Nanobody design against the FdxN element excision controlling factor protein

The target was the bacterial FdxN element excision controlling factor protein.

Target sequence: MIKNNKMEKLERYRTCIKQLLTDYASLSPSDGEAETELVFDTDRDHYQVVYTGWKNRKPMYGCVLHLDIKGEKIWIQHDGTEIGIADELVKLGVPKSDIVLAFHEPLIRWYTGFAVG

Starting nanobody (VHH), numbered sequentially along the chain: DVQLVESGGGLVQAGGSLRLSCAASGFTFSNFSMYWGRQAPGKGREWVSGIRSFRGTTYYADSVKGRFTISRDNAKNTLYLQMNNLKPEDTALYYCARPIIGDAKSYYWGQGTQVTVSS

In silico complex, binder last:
Amino acid sequence: MIKNNKMEKLERYRTCIKQLLTDYASLSPSDGEAETELVFDTDRDHYQVVYTGWKNRKPMYGCVLHLDIKGEKIWIQHDGTEIGIADELVKLGVPKSDIVLAFHEPLIRWYTGFAVG
Amino acid sequence: DVQLVESGGGLVQAGGSLRLSCAASGFTFSNFSMYWGRQAPGKGREWVSGIRSFRGTTYYADSVKGRFTISRDNAKNTLYLQMNNLKPEDTALYYCARPIIGDAKSYYWGQGTQVTVSS
Repeated sequence: MIKNNKMEKLERYRTCIKQLLTDYASLSPSDGEAETELVFDTDRDHYQVVYTGWKNRKPMYGCVLHLDIKGEKIWIQHDGTEIGIADELVKLGVPKSDIVLAFHEPLIRWYTGFAVG
Repeated sequence: DVQLVESGGGLVQAGGSLRLSCAASGFTFSNFSMYWGRQAPGKGREWVSGIRSFRGTTYYADSVKGRFTISRDNAKNTLYLQMNNLKPEDTALYYCARPIIGDAKSYYWGQGTQVTVSS
């Protein structure tokens, strides 16, 4: 097995994830009371977009997107977007066989056309 | 290198229209959300409009909603801003922008194109 091909694939996936999450987060909420933040751990391959801030005297915190790279595949742990981030990854050149919809229980994954694990 | 070149600005009377263009190069245009911002003299840069990379969903600042229309032509690597019913307060240097990967608050900006709306 040639390690250079694996490392090139993983680096491409890291770039796709960072590009996609940055692009999504750059369209910030209009009122300025909440903020989207990028949380990228490239050493352990954990990638998030989170909301922080305050609205109506209550703290606003939530994960909008959480993607991991595990086993040379992209695991979508959480997708709070209306657009569906998996299809965006496919458009960027990630094959469906390398995308796991981790927010679905494993049995349901068989019927999605994406990877089961 | 990322390059963004705006054009189509000019002098126009209030109530008039202009169409701005932004020619993009140095990146895969269809993969990025794109933005228009503007800067009036003595003021900071303000966000005007945005269009997502996927499905083309559009967004507008309240001050331009209903008057401005953002669009893109991915085959021509070009972003547009149709500006109708222009007002003197729309006078500004208009910039197109693309986000910098890894930082949702930093952008590549063009040189800008001047829009001047006379009463």

All structures and binding effects described here were computed, and none were measured.

1. The first candidate changed the starting nanobody from S to I at position 33 in CDR1 and from P to A at position 99 in CDR3. Predicted affinity fell. S33 had hydrogen-bonded to target D23 through both backbone and side chain, while P99 had rested against target S26. Isoleucine has no hydroxyl to offer the aspartate, but without a reliable model of the complex, neither replacement could be singled out.

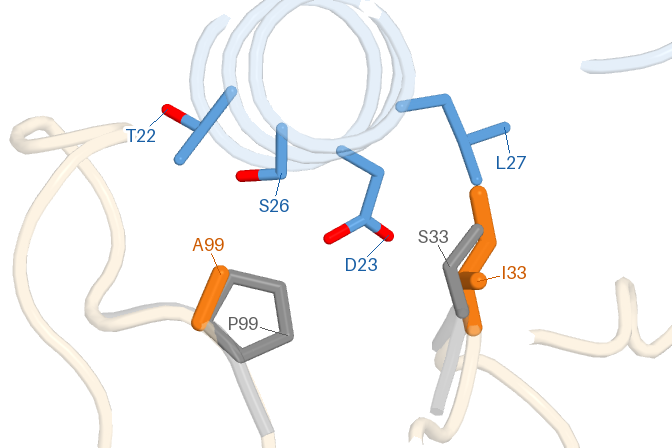
S to I at position 33 and P to A at position 99, with old side chains gray, new ones orange, and target T22, D23, S26 and L27 blue. These views use one predicted model apiece and draw its polar contacts as dashes; the description keeps to bonds found in a majority of the models.

2. Replacing N with Y at position 31 in CDR1 and I with L at position 101 in CDR3 was predicted to be harmful. N31 had lain against target L92, and I101 against the target's helical K18 and Q19. A bulky ring or a differently branched side chain may have fitted poorly, although the candidate's placement was too uncertain to tell.

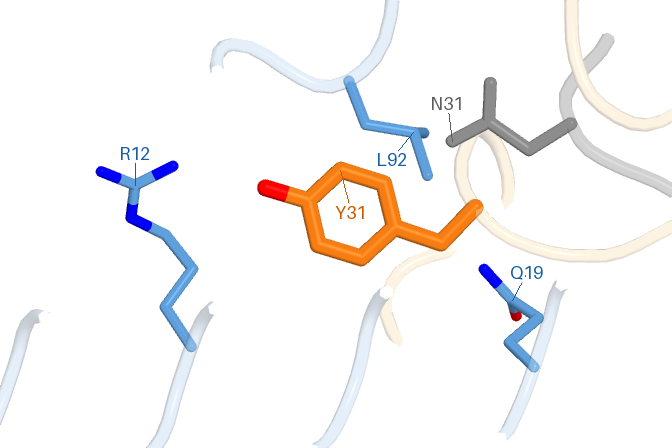
N to Y at position 31, with target R12, Q19 and L92.

3. With Y to L at position 59 in CDR2 and I to N at position 101, predicted affinity fell. Y59 had covered target L27, and I101 had offered a nonpolar surface to target K18 and Q19. No dependable bound structure emerged, so a loss of hydrophobic packing at either site remained only a plausible explanation.

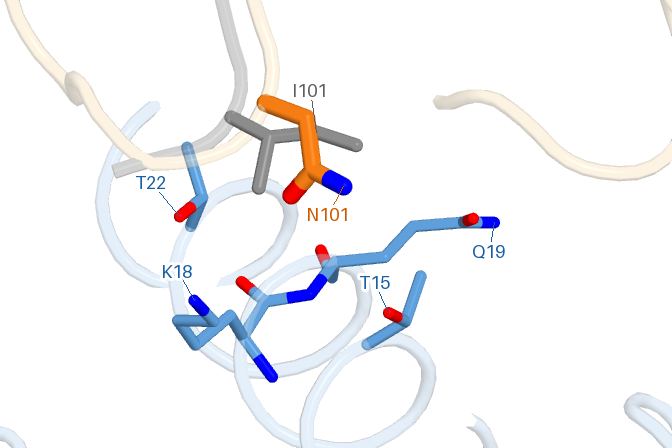
I to N at position 101, with target T15, K18, Q19 and T22.

4. Y to G at position 35 in CDR1 left predicted affinity about the same. The tyrosine had packed against and hydrogen-bonded to target S26 and L27, whereas glycine made no lasting contact. Elsewhere, binder W47 met target L27, binder Y59 met target P29, and the backbone of binder A104 bonded to target S26, while binder N31 left target L92. The new contacts may have offset the losses. The replacement was not kept.

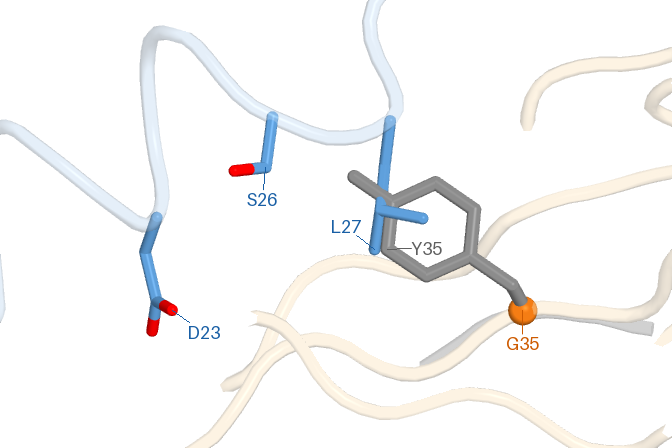
Y to G at position 35, with target D23, S26 and L27.

5. The pair of S to A at position 33 and S to A at position 53 in CDR2 was predicted to be harmful. Both serine hydroxyls had hydrogen-bonded to target D23. The candidate could not be placed reliably, but since alanine is essentially serine without its hydroxyl, the result suggested that polar contact with this aspartate mattered. It did not show which serine mattered more.

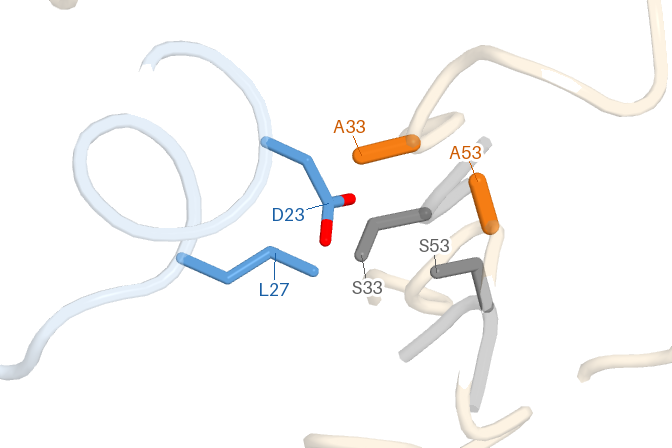
S to A at positions 33 and 53, with target D23 and L27.

6. This candidate combined I to T at position 100 with D to L at position 103, both in CDR3, and predicted affinity fell. I100 had only grazed target T22, and D103 had been marginally in touch with target T22 and L38. These faint contacts did not explain the result, and there was no trustworthy new complex to inspect.

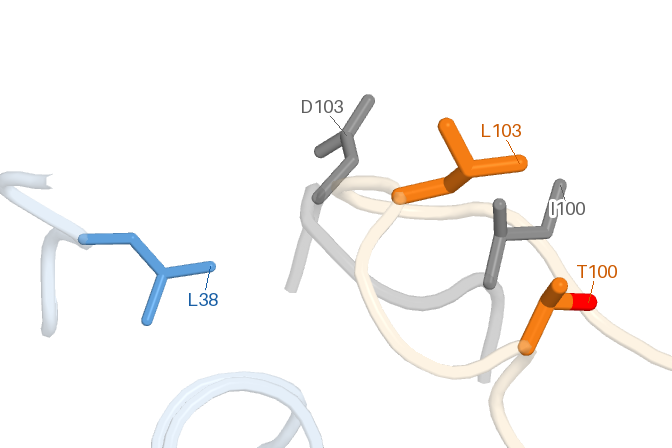
I to T at position 100 and D to L at position 103, with target L38.

7. On its own, I to S at position 101 was predicted to be harmful. Isoleucine had lain along target K18 and Q19, whose side chains have nonpolar stretches beneath their polar tips. A small, polar serine probably covered that surface poorly, though the model settled on no clear binding arrangement. The starting sequence was still the working design.

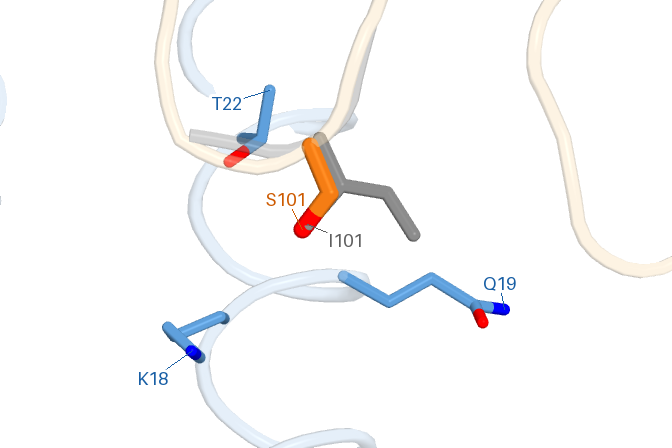
I to S at position 101, with target K18, Q19 and T22.

8. After Y to H at position 35, predicted affinity rose, and this candidate became the working design. Histidine kept the hydrogen bond to target S26 and the packing against target S26 and L27, but lacked tyrosine's bonds to their backbone. The smaller polar ring may have fitted more comfortably at the end of this target helix, although the contacts alone did not account for the gain.

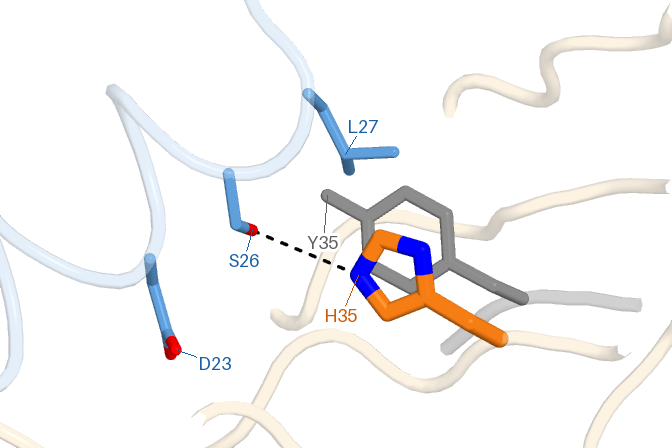
Y to H at position 35, with target D23, S26 and L27.

9. In the working design, now carrying H35, I to K at position 100 was predicted to be harmless, with no gain to carry forward. Lysine, like isoleucine, merely brushed target T22. Tolerance of a charge in place of a hydrophobic group suggested that this side chain lay mostly outside the interface.

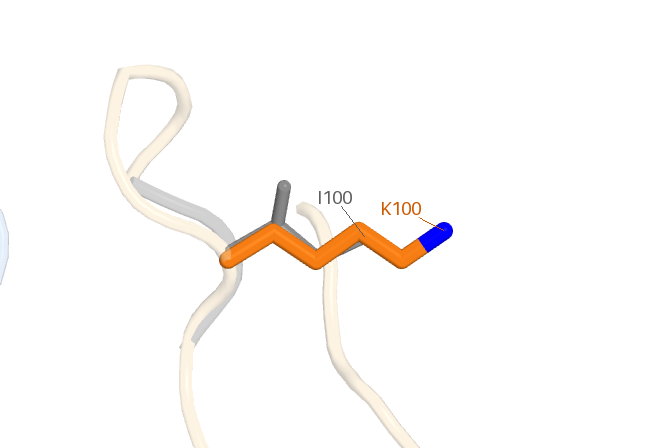
I to K at position 100, with no target residue near enough to draw.

10. S to V at position 33, together with F to H at position 54 in CDR2, left predicted affinity essentially unchanged. In the working design, S33 bonded to target D23 only through its backbone and packed against target D23 and L27, all of which valine preserved. F54 had leaned on target E88, K91 and L92, whereas histidine hydrogen-bonded to E88, kept K91 and lost L92. Binder R52 also reached target I83. These exchanges may have balanced out, and neither replacement was kept.

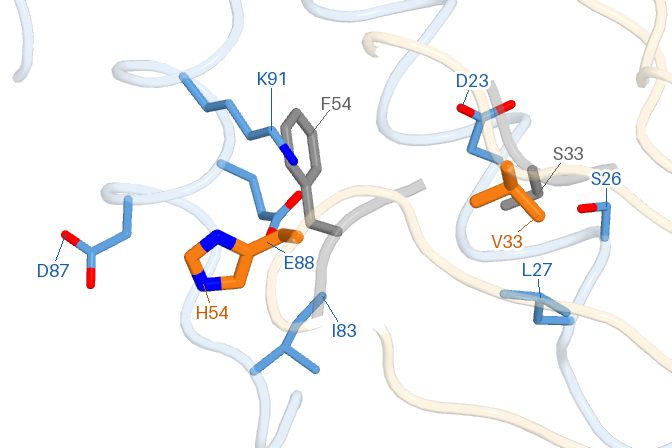
S to V at position 33 and F to H at position 54, with target residues including D23, L27, E88 and K91.

11. Y to W at position 59 was predicted to be harmful. Both rings packed against target L27, so the larger indole found no additional partner. Its bulk or shape may have suited the site less well, but the contacts gave no clear reason.

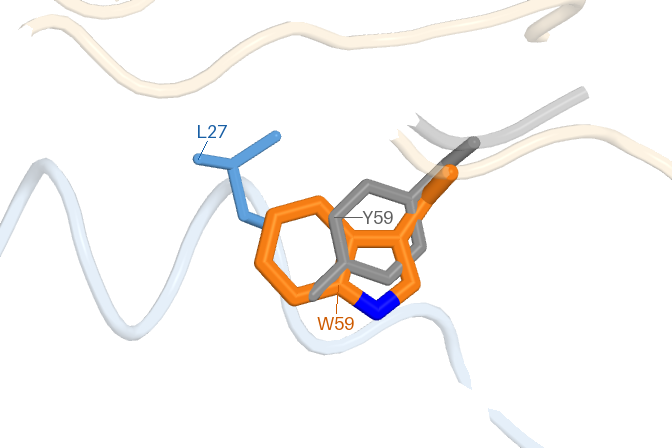
Y to W at position 59, with target L27.

12. With R to L at position 55 in CDR2 and I to N at position 100, predicted affinity fell. R55 had packed against target loop residue I83 and hydrogen-bonded to its backbone, despite sitting near the positive target K91. Leucine kept the packing but removed both the bond and the like-charge pairing. N100 still only skimmed target T22. The lost bond was a plausible cause, though an effect of asparagine on CDR3 could not be excluded.

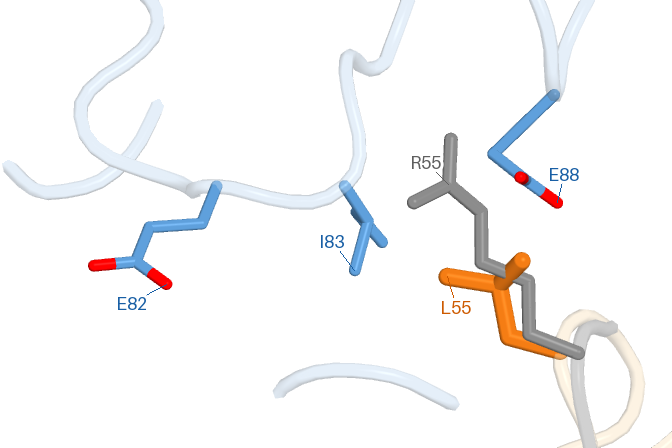
R to L at position 55, with target E82, I83 and E88.

13. The replacement S to D at position 53 was predicted to be harmful. Serine had been only lightly in contact with target D23 in the working design, while aspartate put a negative charge close to target D23 and E88. Repulsion among the carboxylates probably outweighed a new hydrogen bond from binder S33 to target S26.

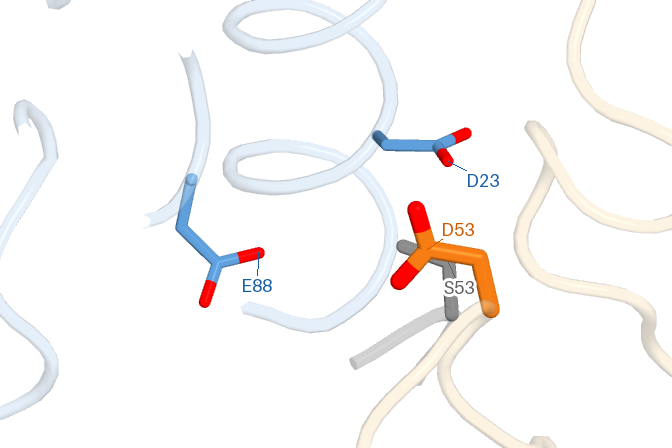
S to D at position 53, with target D23 and E88.

14. This candidate paired R to G at position 52 in CDR2 with G to L at position 102 in CDR3. Predicted affinity fell sharply. R52 had stretched across target Y24 and L27, and the G102 backbone had hydrogen-bonded to target T22. Removing the arginine side chain may have left a gap, and leucine may have crowded the loop's close approach to the helix. No credible complex was obtained, and the two effects could not be separated.

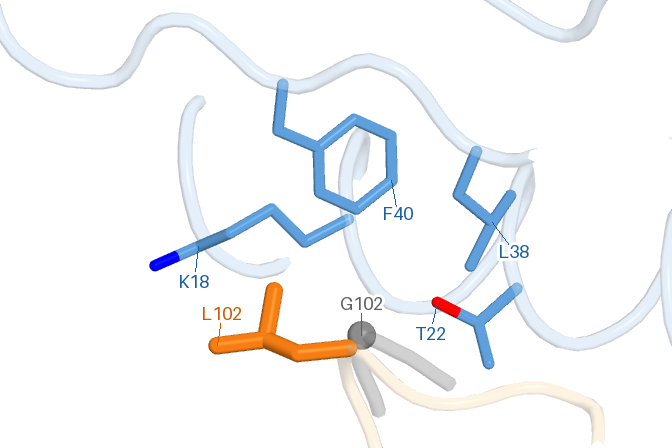
G to L at position 102, with target K18, T22, L38 and F40.

15. F to V at position 54 was predicted to be harmless, but brought no advantage and was not kept. Valine still touched target E88 while giving up target K91 and L92, and binder N31 lost a backbone hydrogen bond to target Q19. The aromatic ring's broader coverage therefore appeared dispensable.

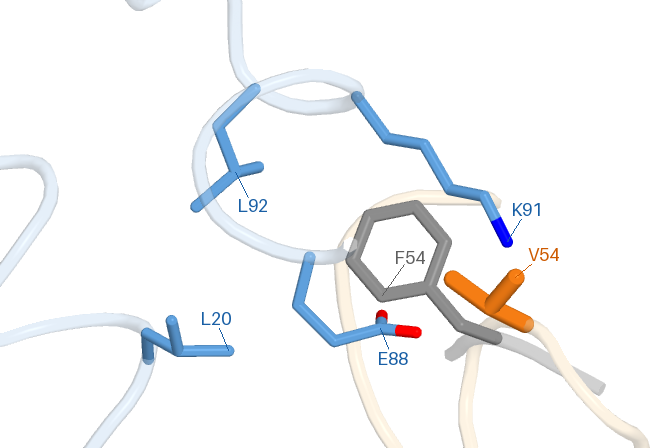
F to V at position 54, with target L20, E88, K91 and L92.

16. Following R to Y at position 52, predicted affinity fell. Arginine had packed against target Y24 and L27, whereas tyrosine left Y24 and lay against target D23, L27, I83 and E88. Binder R55 gained a salt bridge to target E88, and binder K105 lost one to target E35. The wider contact may not have made up for losing Y24, or for removing a positive charge from an acidic neighbourhood.

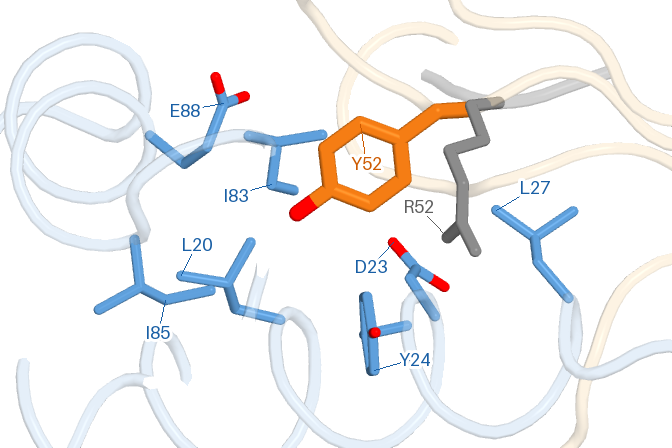
R to Y at position 52, with target residues including D23, Y24, L27, I83 and E88.

17. With F to W at position 32 in CDR1 and A to L at position 104 in CDR3, predicted affinity rose sharply, and both replacements entered the working design. Tryptophan kept phenylalanine's contact with target Q19 and extended to target D23. Leucine retained target A25 and L38 and exchanged target S26 for the strand residue T36. Binder S30 gained a backbone hydrogen bond to target K91. Meanwhile, the binder lost N31's backbone bond to target Q19, F54's packing against target K91 and K105's salt bridge to target E35. The larger side chains probably filled available space, but neither was tested alone.

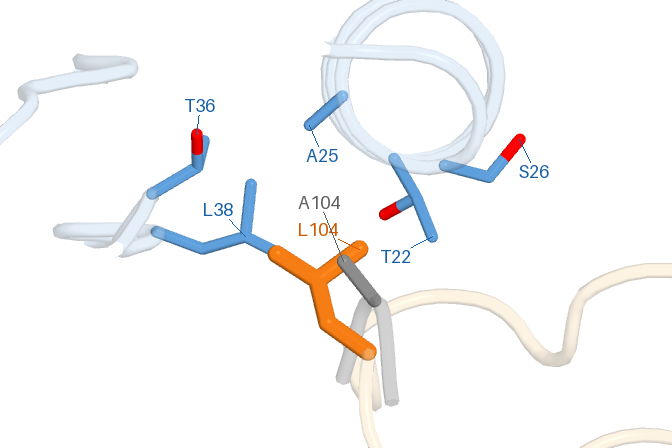
A to L at position 104, with target T22, A25, S26, T36 and L38.

The best design overall carried F to W at position 32, Y to H at position 35 and A to L at position 104. Its predicted affinity was far above that of the start, and its interface was modelled with moderate confidence.

Final sequence: DVQLVESGGGLVQAGGSLRLSCAASGFTFSNWSMHWGRQAPGKGREWVSGIRSFRGTTYYADSVKGRFTISRDNAKNTLYLQMNNLKPEDTALYYCARPIIGDLKSYYWGQGTQVTVSS

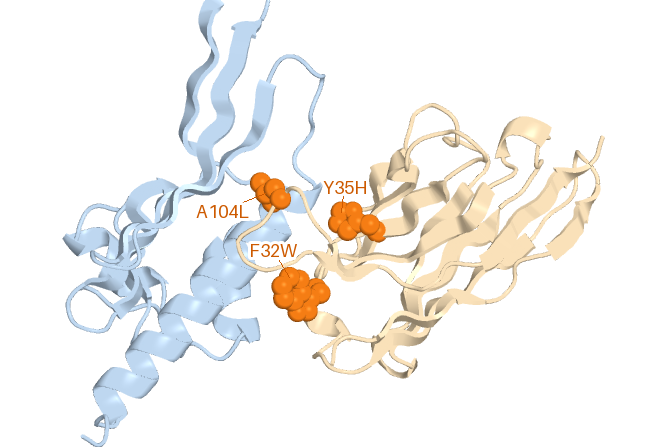
The whole final complex, with the target pale blue, the binder pale orange and side chains that differ from the start as orange spheres.

The predictions favored a binder that followed the target helix from K18 to L27, with flanking contacts on the strand at T36 and L38 and on the helix bearing E88, K91 and L92. On the binder, they favored a large aromatic at 32 combined with a larger aliphatic side chain at 104, and a compact, hydrogen-bonding ring at 35 facing target S26. They also supported keeping hydrophobic I101 against target K18 and Q19, long, positive R52 across target Y24 and L27, and Y59 on target L27. Support for keeping G102, R55 and a serine hydroxyl near target D23 was less direct, because it came from paired replacements.

Binder position 54 tolerated smaller side chains, and position 100 accepted lysine. The predictions argued against a negative charge at 53 near target D23 and E88, a small polar residue at 101, tyrosine at 52 and tryptophan at 59. Extra contacts alone did not ensure higher predicted affinity, which seemed to depend more on a side chain's size and charge suiting its site.